# Reading substitutions in a minibinder against RsfS

The target is the ribosomal silencing factor RsfS from Bacteroidota. Its binding site spans strands, adjoining loops and a helical stretch.

Target sequence: MGKGRKESTGVTDSIVRGLLEKKGEKVALIDLRNIENRICDWFVISHAASTRLVDSLVWSVEDVVRRETGVKPCRIEGRENCIWVLLDYGDILVHIFQKPYREFYDLESLWADGRITFIDDNMEKKG

Starting 70-residue binder: MIREVAIAFARFLERLAERGMSEEKLKKIVEGRIDKLESDEDVRELAQQIAIFLPELADFLEEVIEERRQ

This is the structural model for those sequences.
Amino acid sequence: MGKGRKESTGVTDSIVRGLLEKKGEKVALIDLRNIENRICDWFVISHAASTRLVDSLVWSVEDVVRRETGVKPCRIEGRENCIWVLLDYGDILVHIFQKPYREFYDLESLWADGRITFIDDNMEKKG
Amino acid sequence: MIREVAIAFARFLERLAERGMSEEKLKKIVEGRIDKLESDEDVRELAQQIAIFLPELADFLEEVIEERRQ
Repeated sequence: MGKGRKESTGVTDSIVRGLLEKKGEKVALIDLRNIENRICDWFVISHAASTRLVDSLVWSVEDVVRRETGVKPCRIEGRENCIWVLLDYGDILVHIFQKPYREFYDLESLWADGRITFIDDNMEKKG
Repeated sequence: MIREVAIAFARFLERLAERGMSEEKLKKIVEGRIDKLESDEDVRELAQQIAIFLPELADFLEEVIEERRQ
């Protein structure tokens, strides 16, 4: 007897996959679940070199998450210029930046009390 | 250049406030961001946009700018 169970890690995995498929750089996961009065459970952060590439990442995340989990973001902000796009998946906030602005906003330092994990899959060279 | 960046940051602070983040935490986030800015012009632009979106932070922002000027 299954009831709809929300799996943050499952949706999070799909988000990361969407980012990696379009070569999102320096994908970071910030686990906030141990933070009292947290505003969400996870931040997922990545960047790309241009606004055009940022738009591609946003599209990929939406597509992969929708196909694999059926979930849609309840809000997307910043897509008009793609310097910082926020995809609101409720318990998960996805932040996709054009690279210089990721360093400017520095969300990782601001939420350093969370547990940060970097996803890096660039071992394709030297093969 | 910085204006669109400041607006995006101010909008994000609004979203944090909507999700229940306290004014104290918002101020810490703002202060941390300002502390890392290199240019006085960038600091003023960021503070101006934040004060527009979150007027309750205006006095705090004036204090932060004043302290920076020595």

Nothing here has been assayed: all structures and effects on binding are model predictions. Every substitution is in the binder, and each mutant is compared with the parent sequence, the best design so far.

## Tyrosine in place of Phe12, methionine in place of Leu37, isoleucine in place of Leu46

Q: How does this triple mutant fare?

A: Predicted binding is weaker. In helix 1, Tyr12 hydrogen-bonds to the target's Trp111 and reaches Leu107 but loses Phe43. Met37 keeps the loop's contact with target Phe104, which Ile46 in helix 3 now also touches. A hydroxyl may suit the largely nonpolar pocket around position 12 poorly, but no substitution is isolated.

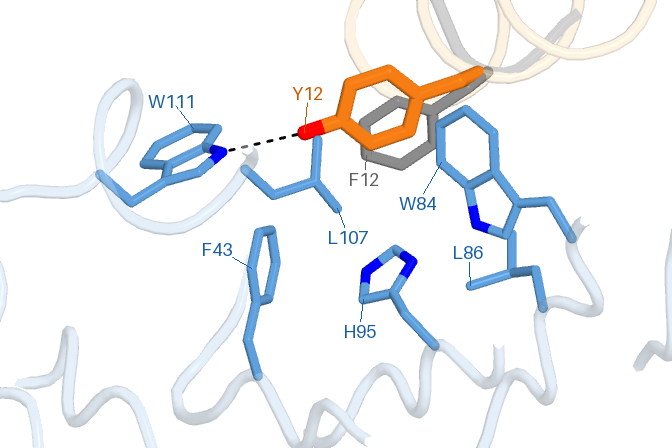
Tyrosine (orange) in place of Phe12 (gray), with target residues including Phe43, Trp84 and Trp111 in blue. Only one of the repeated predictions is pictured each time, with dashes for its possible hydrogen bonds; only those that persist from model to model count as bonds in the text.

## Methionine in place of Glu4

Q: What does removing this charge early in helix 1 do?

A: It is expected to hurt. Glu4 only grazes the target's Asn81, Ile83 and Tyr105, while methionine settles against Asn81. The contacts leave the decline unexplained.

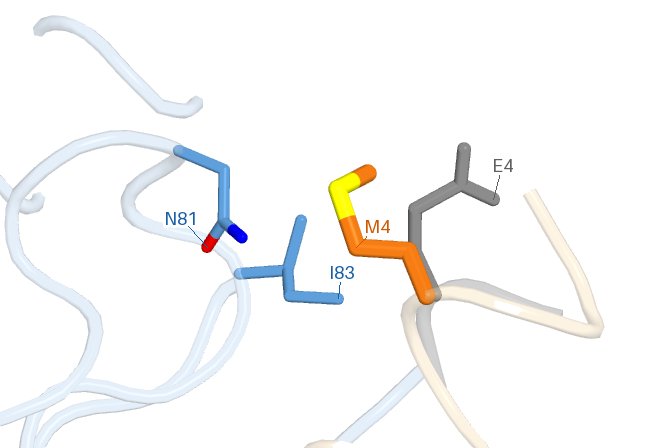
Methionine in place of Glu4, with target Asn81 and Ile83.

## Alanine in place of Val5

Q: What comes of a smaller side chain here in helix 1?

A: Predicted binding is stronger, and the substitution joins the parent sequence. Alanine gives up the target's Phe104 but still touches Tyr101 and Tyr105, keeping the backbone hydrogen bond to the latter. Valine may crowd these rings, and alanine also favors a helix more.

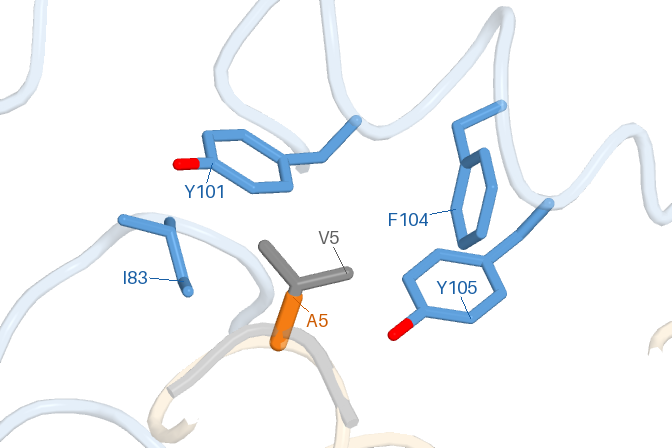
Alanine in place of Val5, with target Tyr101, Phe104 and Tyr105.

## Glutamine in place of Glu18

Q: How does a neutral amide do at this helix 1 position?

A: The mutant is expected to be a weaker binder. Glu18 forms a salt bridge with the target's Arg75, whereas glutamine finds no lasting partner. Losing the charge pair is the likely cost.

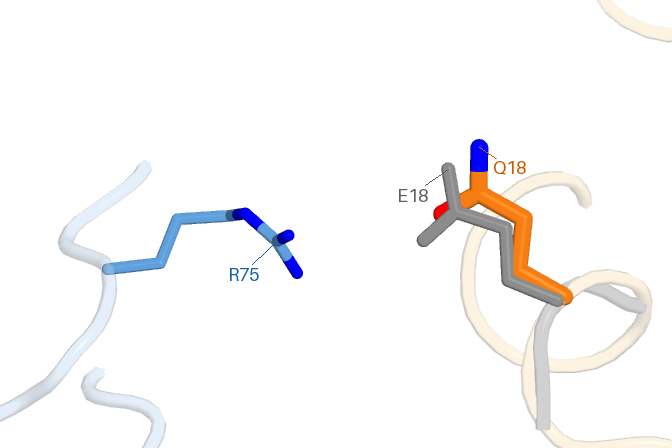
Glutamine in place of Glu18, with target Arg75.

## Threonine in place of Ala8

Q: What follows from adding a hydroxyl to this part of helix 1?

A: The mutant is more likely to bind, by the model, and becomes the parent sequence. Threonine keeps alanine's contact with the target's Trp84 and adds a hydrogen bond to that residue's backbone, plausibly anchoring the helix to the strand. Binder Arg11 also shifts its salt bridge from target Glu80 to Glu77, while binder Ala5 loses hold of target Tyr105.

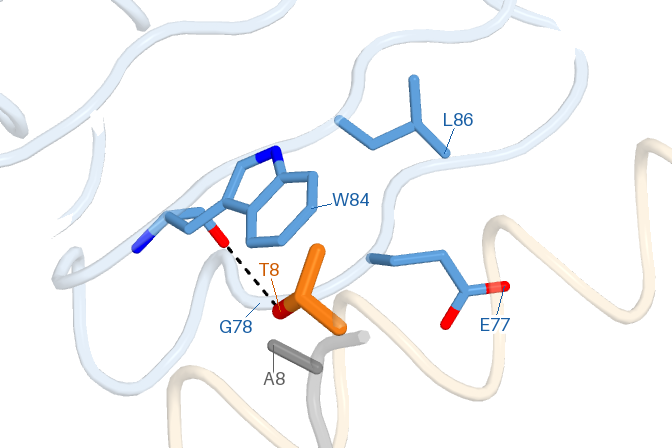
Threonine in place of Ala8, with target Glu77, Trp84 and Leu86.

## Aspartate in place of Ala6, tyrosine in place of Phe12, glutamate in place of Arg15

Q: How do these helix 1 substitutions fare together?

A: Predicted binding is much weaker. Asp6, like alanine, hardly meets the target. Tyr12 again bonds to the target's Trp111, losing Phe43 and Leu86. Arg15 bridges target Glu77 and Asp88 despite lying near Arg75; glutamate pairs with Arg75 but faces Asp88's like charge. Both that repulsion and the reduced packing could contribute.

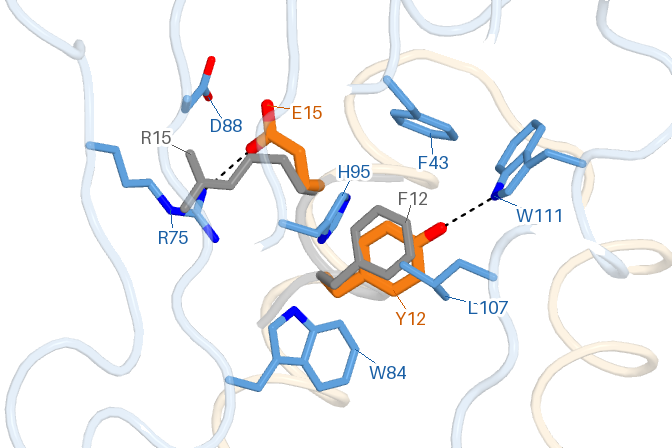
Tyrosine in place of Phe12 and glutamate in place of Arg15, with target Phe43, Arg75, Asp88 and Trp111.

## Methionine in place of Arg11

Q: What happens with a long, uncharged side chain here in helix 1?

A: This is expected to hurt badly. Methionine still lies against the target's Glu77 but cannot form arginine's salt bridge, suggesting that the charge matters more than the touch.

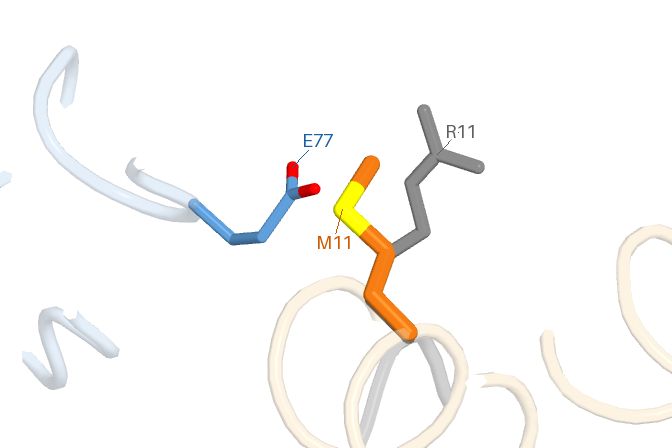
Methionine in place of Arg11, with target Glu77.

## Arginine in place of Lys25

Q: Does the choice of basic residue matter here in helix 2?

A: Predicted binding is about the same, so the parent sequence stays. Lysine has no stable target contact, and arginine hydrogen-bonds to the backbone of target Leu110. A bond at the rim, competing with water, may be worth little.

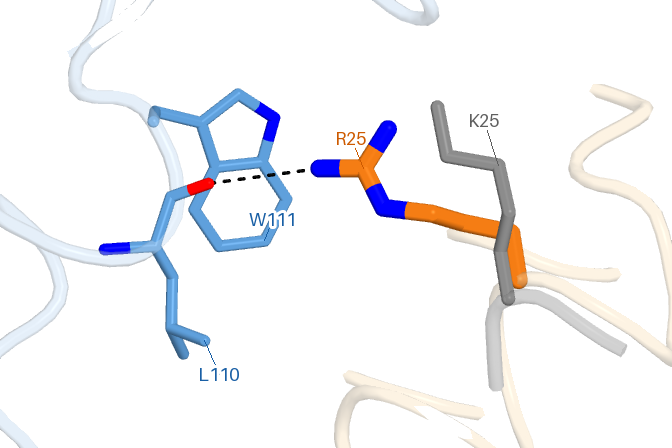
Arginine in place of Lys25, with target Leu110 and Trp111.

## Tryptophan in place of Arg33

Q: How does a large ring do in helix 2?

A: The mutant is far less likely to bind, by the model. Arginine lies along the target's Phe104, Tyr105 and Leu110. Tryptophan trades Phe104 for Leu107 and hydrogen-bonds to Tyr105's backbone. These contacts do not explain the drop, though a rigid ring may fit less easily than a flexible chain.

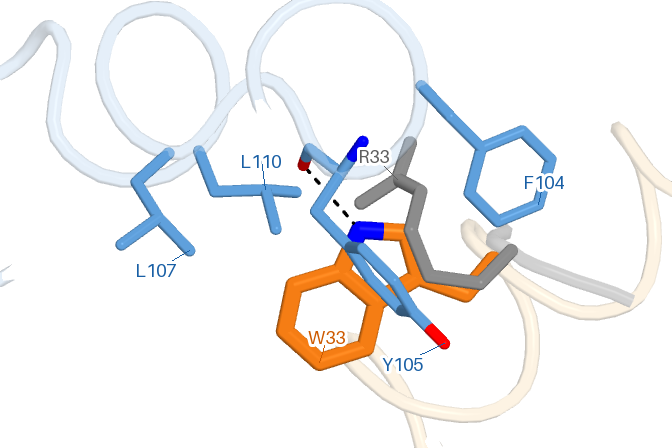
Tryptophan in place of Arg33, with target Phe104, Tyr105, Leu107 and Leu110.

## Aspartate in place of Glu4, asparagine in place of Thr8, leucine in place of Arg15

Q: What is the joint effect of these helix 1 substitutions?

A: A much weaker binder is expected. The shorter Asp4 only brushes the target's Asn81 and Ile83, where glutamate now rests. Asn8 preserves the hydrogen bond to target Trp84. Leu15 touches target Arg75 and Leu86 but forfeits the salt bridges to Glu77 and Asp88. Aspartate and asparagine are also poor helix formers, so the cause remains open.

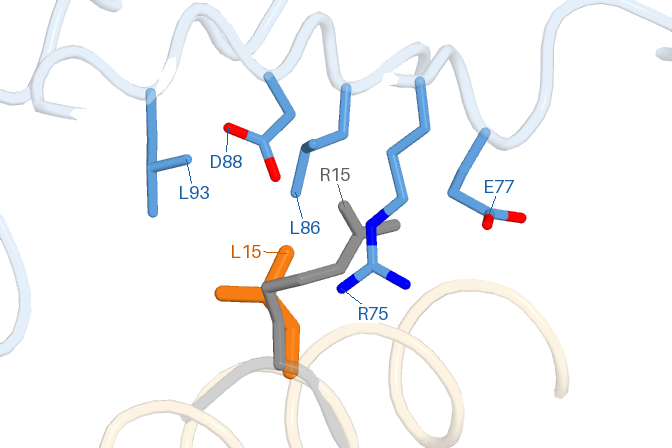
Leucine in place of Arg15, with target Arg75, Glu77, Leu86 and Asp88.

## Alanine in place of Met21

Q: What does shortening this residue in the loop after helix 1 do?

A: Predicted binding weakens. Methionine reaches the target's Ile39, and alanine falls short. Binder Arg15 also loses its bridge to target Glu77, and binder Arg19 switches from target Asp88 to Asp91. Methionine's nonpolar contact may steady this end of the interface.

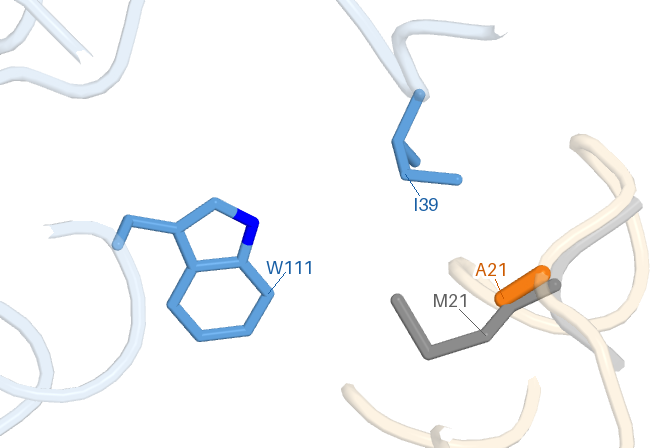
Alanine in place of Met21, with target Ile39 and Trp111.

## Valine in place of Arg19

Q: How does a short, branched residue fare late in helix 1?

A: Predicted binding falls sharply. Arginine hydrogen-bonds to the backbone of the target's Ile39 and Gly90 and forms a salt bridge with Asp88. Valine keeps only the nonpolar contact with Ile39. Binder Arg15 takes over the bond to target Gly90, apparently without making up for the lost network.

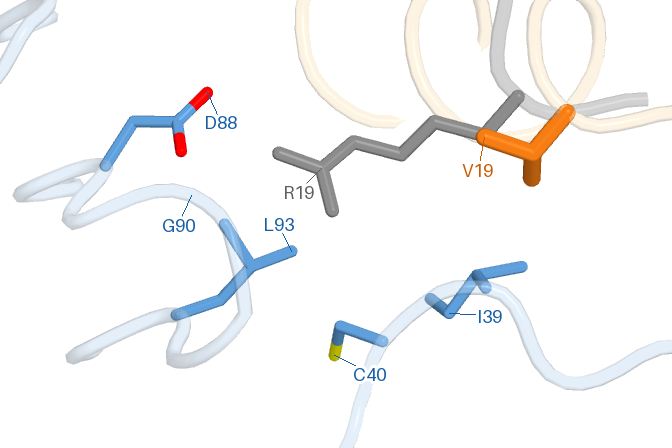
Valine in place of Arg19, with target Ile39, Asp88 and Gly90.

## Tryptophan in place of Lys36

Q: What comes of an aromatic residue late in helix 2?

A: It is expected to hurt greatly. Both residues touch the target's Phe104, but only lysine hydrogen-bonds to its backbone. The lost bond need not be the cause, since the bulky ring may simply fit poorly here.

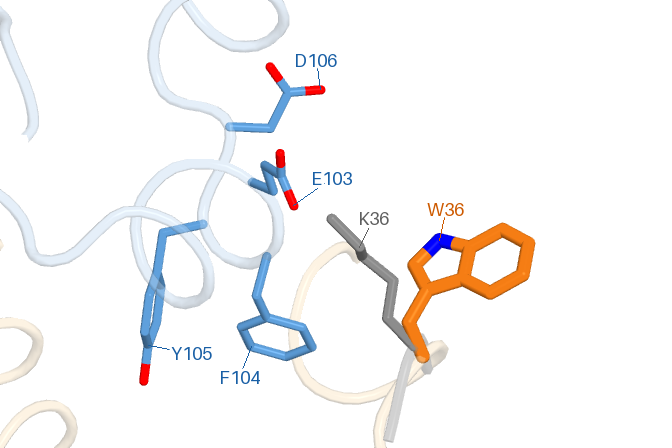
Tryptophan in place of Lys36, with target Phe104 and Asp106.

## Glycine in place of Met1, isoleucine in place of Arg15, alanine in place of Leu16

Q: How do smaller residues at the binder's tip and in helix 1 fare?

A: This is expected to be a stronger binder, and all three substitutions enter the parent sequence. Gly1 largely lets go of the target's Ile83 and Tyr101. Ile15 touches target Arg75 without arginine's repulsion, but also without its salt bridges. Ala16 keeps target Ile39 and loses Trp111. Binder Phe12 gains target Ile39 while leaving Trp84 and Leu107, perhaps settling into the freed space. No single substitution can take the credit, especially as leucine at position 15 belongs to a mutant predicted to bind far more weakly.

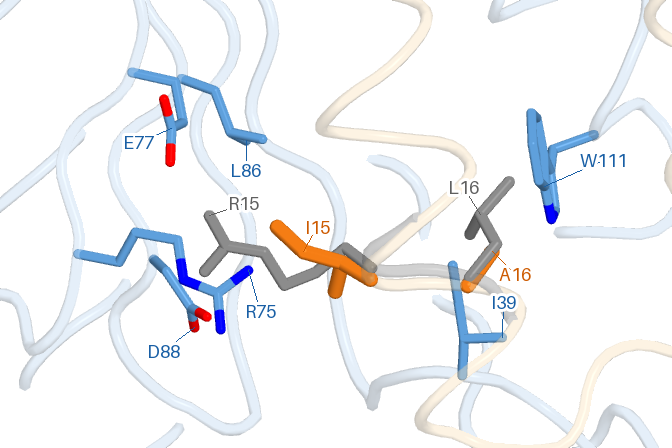
Isoleucine in place of Arg15 and alanine in place of Leu16, with target Ile39, Arg75 and Trp111.

## Lysine in place of Ile2

Q: What does a charge at the start of helix 1 do?

A: Predicted binding is essentially unchanged, and the parent sequence stands. Isoleucine skims the target's Tyr101, while lysine hydrogen-bonds to it through the binder's backbone. The side chain itself seems to matter little.

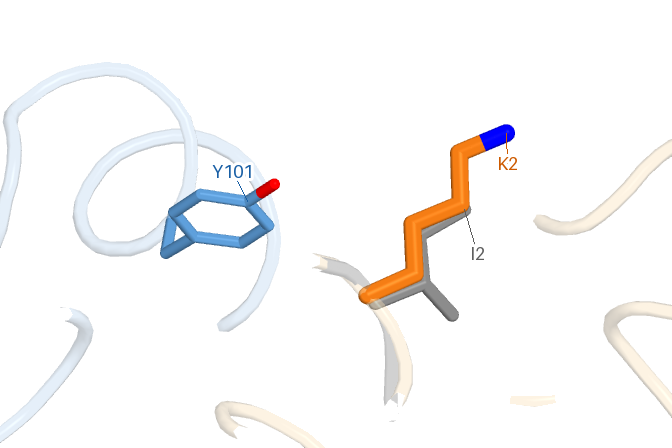
Lysine in place of Ile2, with target Tyr101.

## Alanine in place of Lys36

Q: How does a small residue do at this helix 2 position?

A: The model finds it about as likely to bind, so lysine stays. Alanine still touches the target's Phe104, and binder Arg33 takes over the hydrogen bond to that residue's backbone. Lysine's bond thus looks replaceable, which points to bulk as tryptophan's problem.

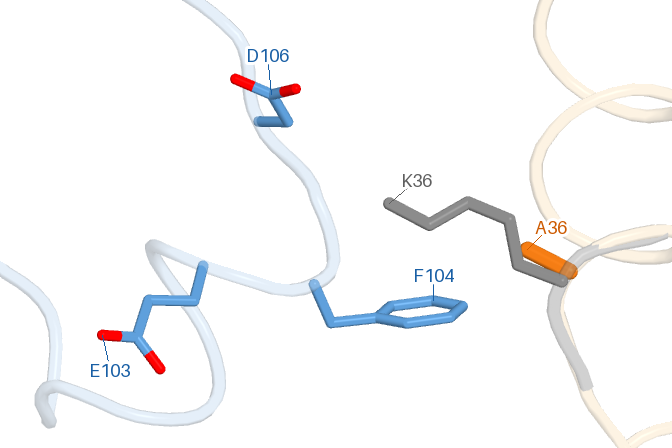
Alanine in place of Lys36, with target Phe104 and Asp106.

## Phenylalanine in place of Ala16

Q: What follows from enlarging this helix 1 residue?

A: Predicted binding is far weaker. Alanine touches only the target's Ile39, while phenylalanine also reaches Phe43, Leu93 and Trp111. However, binder Phe12 loses target Ile39, suggesting that the two rings compete for one pocket.

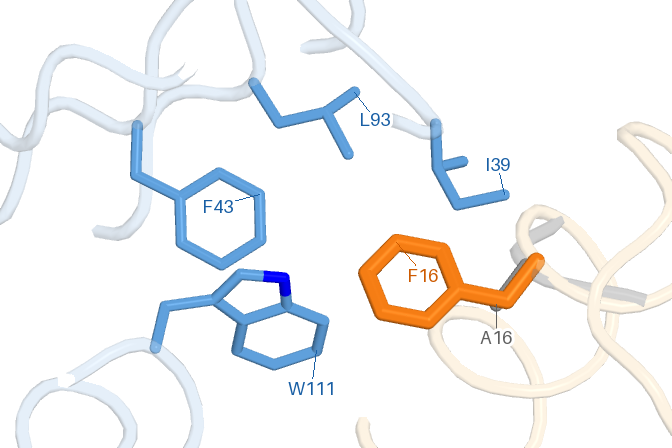
Phenylalanine in place of Ala16, with target Ile39, Phe43, Leu93 and Trp111.

## The final design

The best design carries glycine in place of Met1, alanine in place of Val5, threonine in place of Ala8, isoleucine in place of Arg15 and alanine in place of Leu16. Its predicted binding is much stronger than the starting binder's, and the model is confident about the interface.

Final sequence: GIREAAITFARFLEIAAERGMSEEKLKKIVEGRIDKLESDEDVRELAQQIAIFLPELADFLEEVIEERRQ

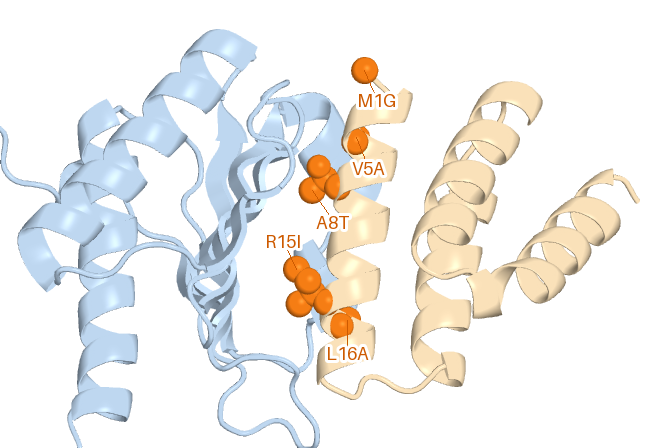
The final complex, with the target pale blue, the binder pale orange and side chains that differ from the start as orange spheres.

## What RsfS wants from a binder

The predictions favor an interface carried mainly by helix 1. At its center, binder Phe12 sits among the target's Ile39, Phe43, Leu86, Leu93, His95 and Trp111, with a small neighbor at position 16. Position 5 does well with alanine beside target Tyr101, and position 8 with threonine bonded to target Trp84's backbone.

Around this core, the model favors matched charges: binder Arg11 with target Glu77, binder Glu18 with target Arg75, and binder Arg19 with target Asp88 and the nearby loop backbone. Binder Met21 supplies nonpolar reach to target Ile39, flexible Arg33 lies along target Phe104 and Tyr105, and Glu4 is preferred to methionine. Isoleucine at position 15 is supported only in combination.

The predictions argue against removing those charge pairs, shortening Met21 or placing large rings at binder positions 16, 33 and 36. Tyrosine at position 12 is also suspect, though never tested alone. An added contact helps only when the rest of the interface can accommodate it.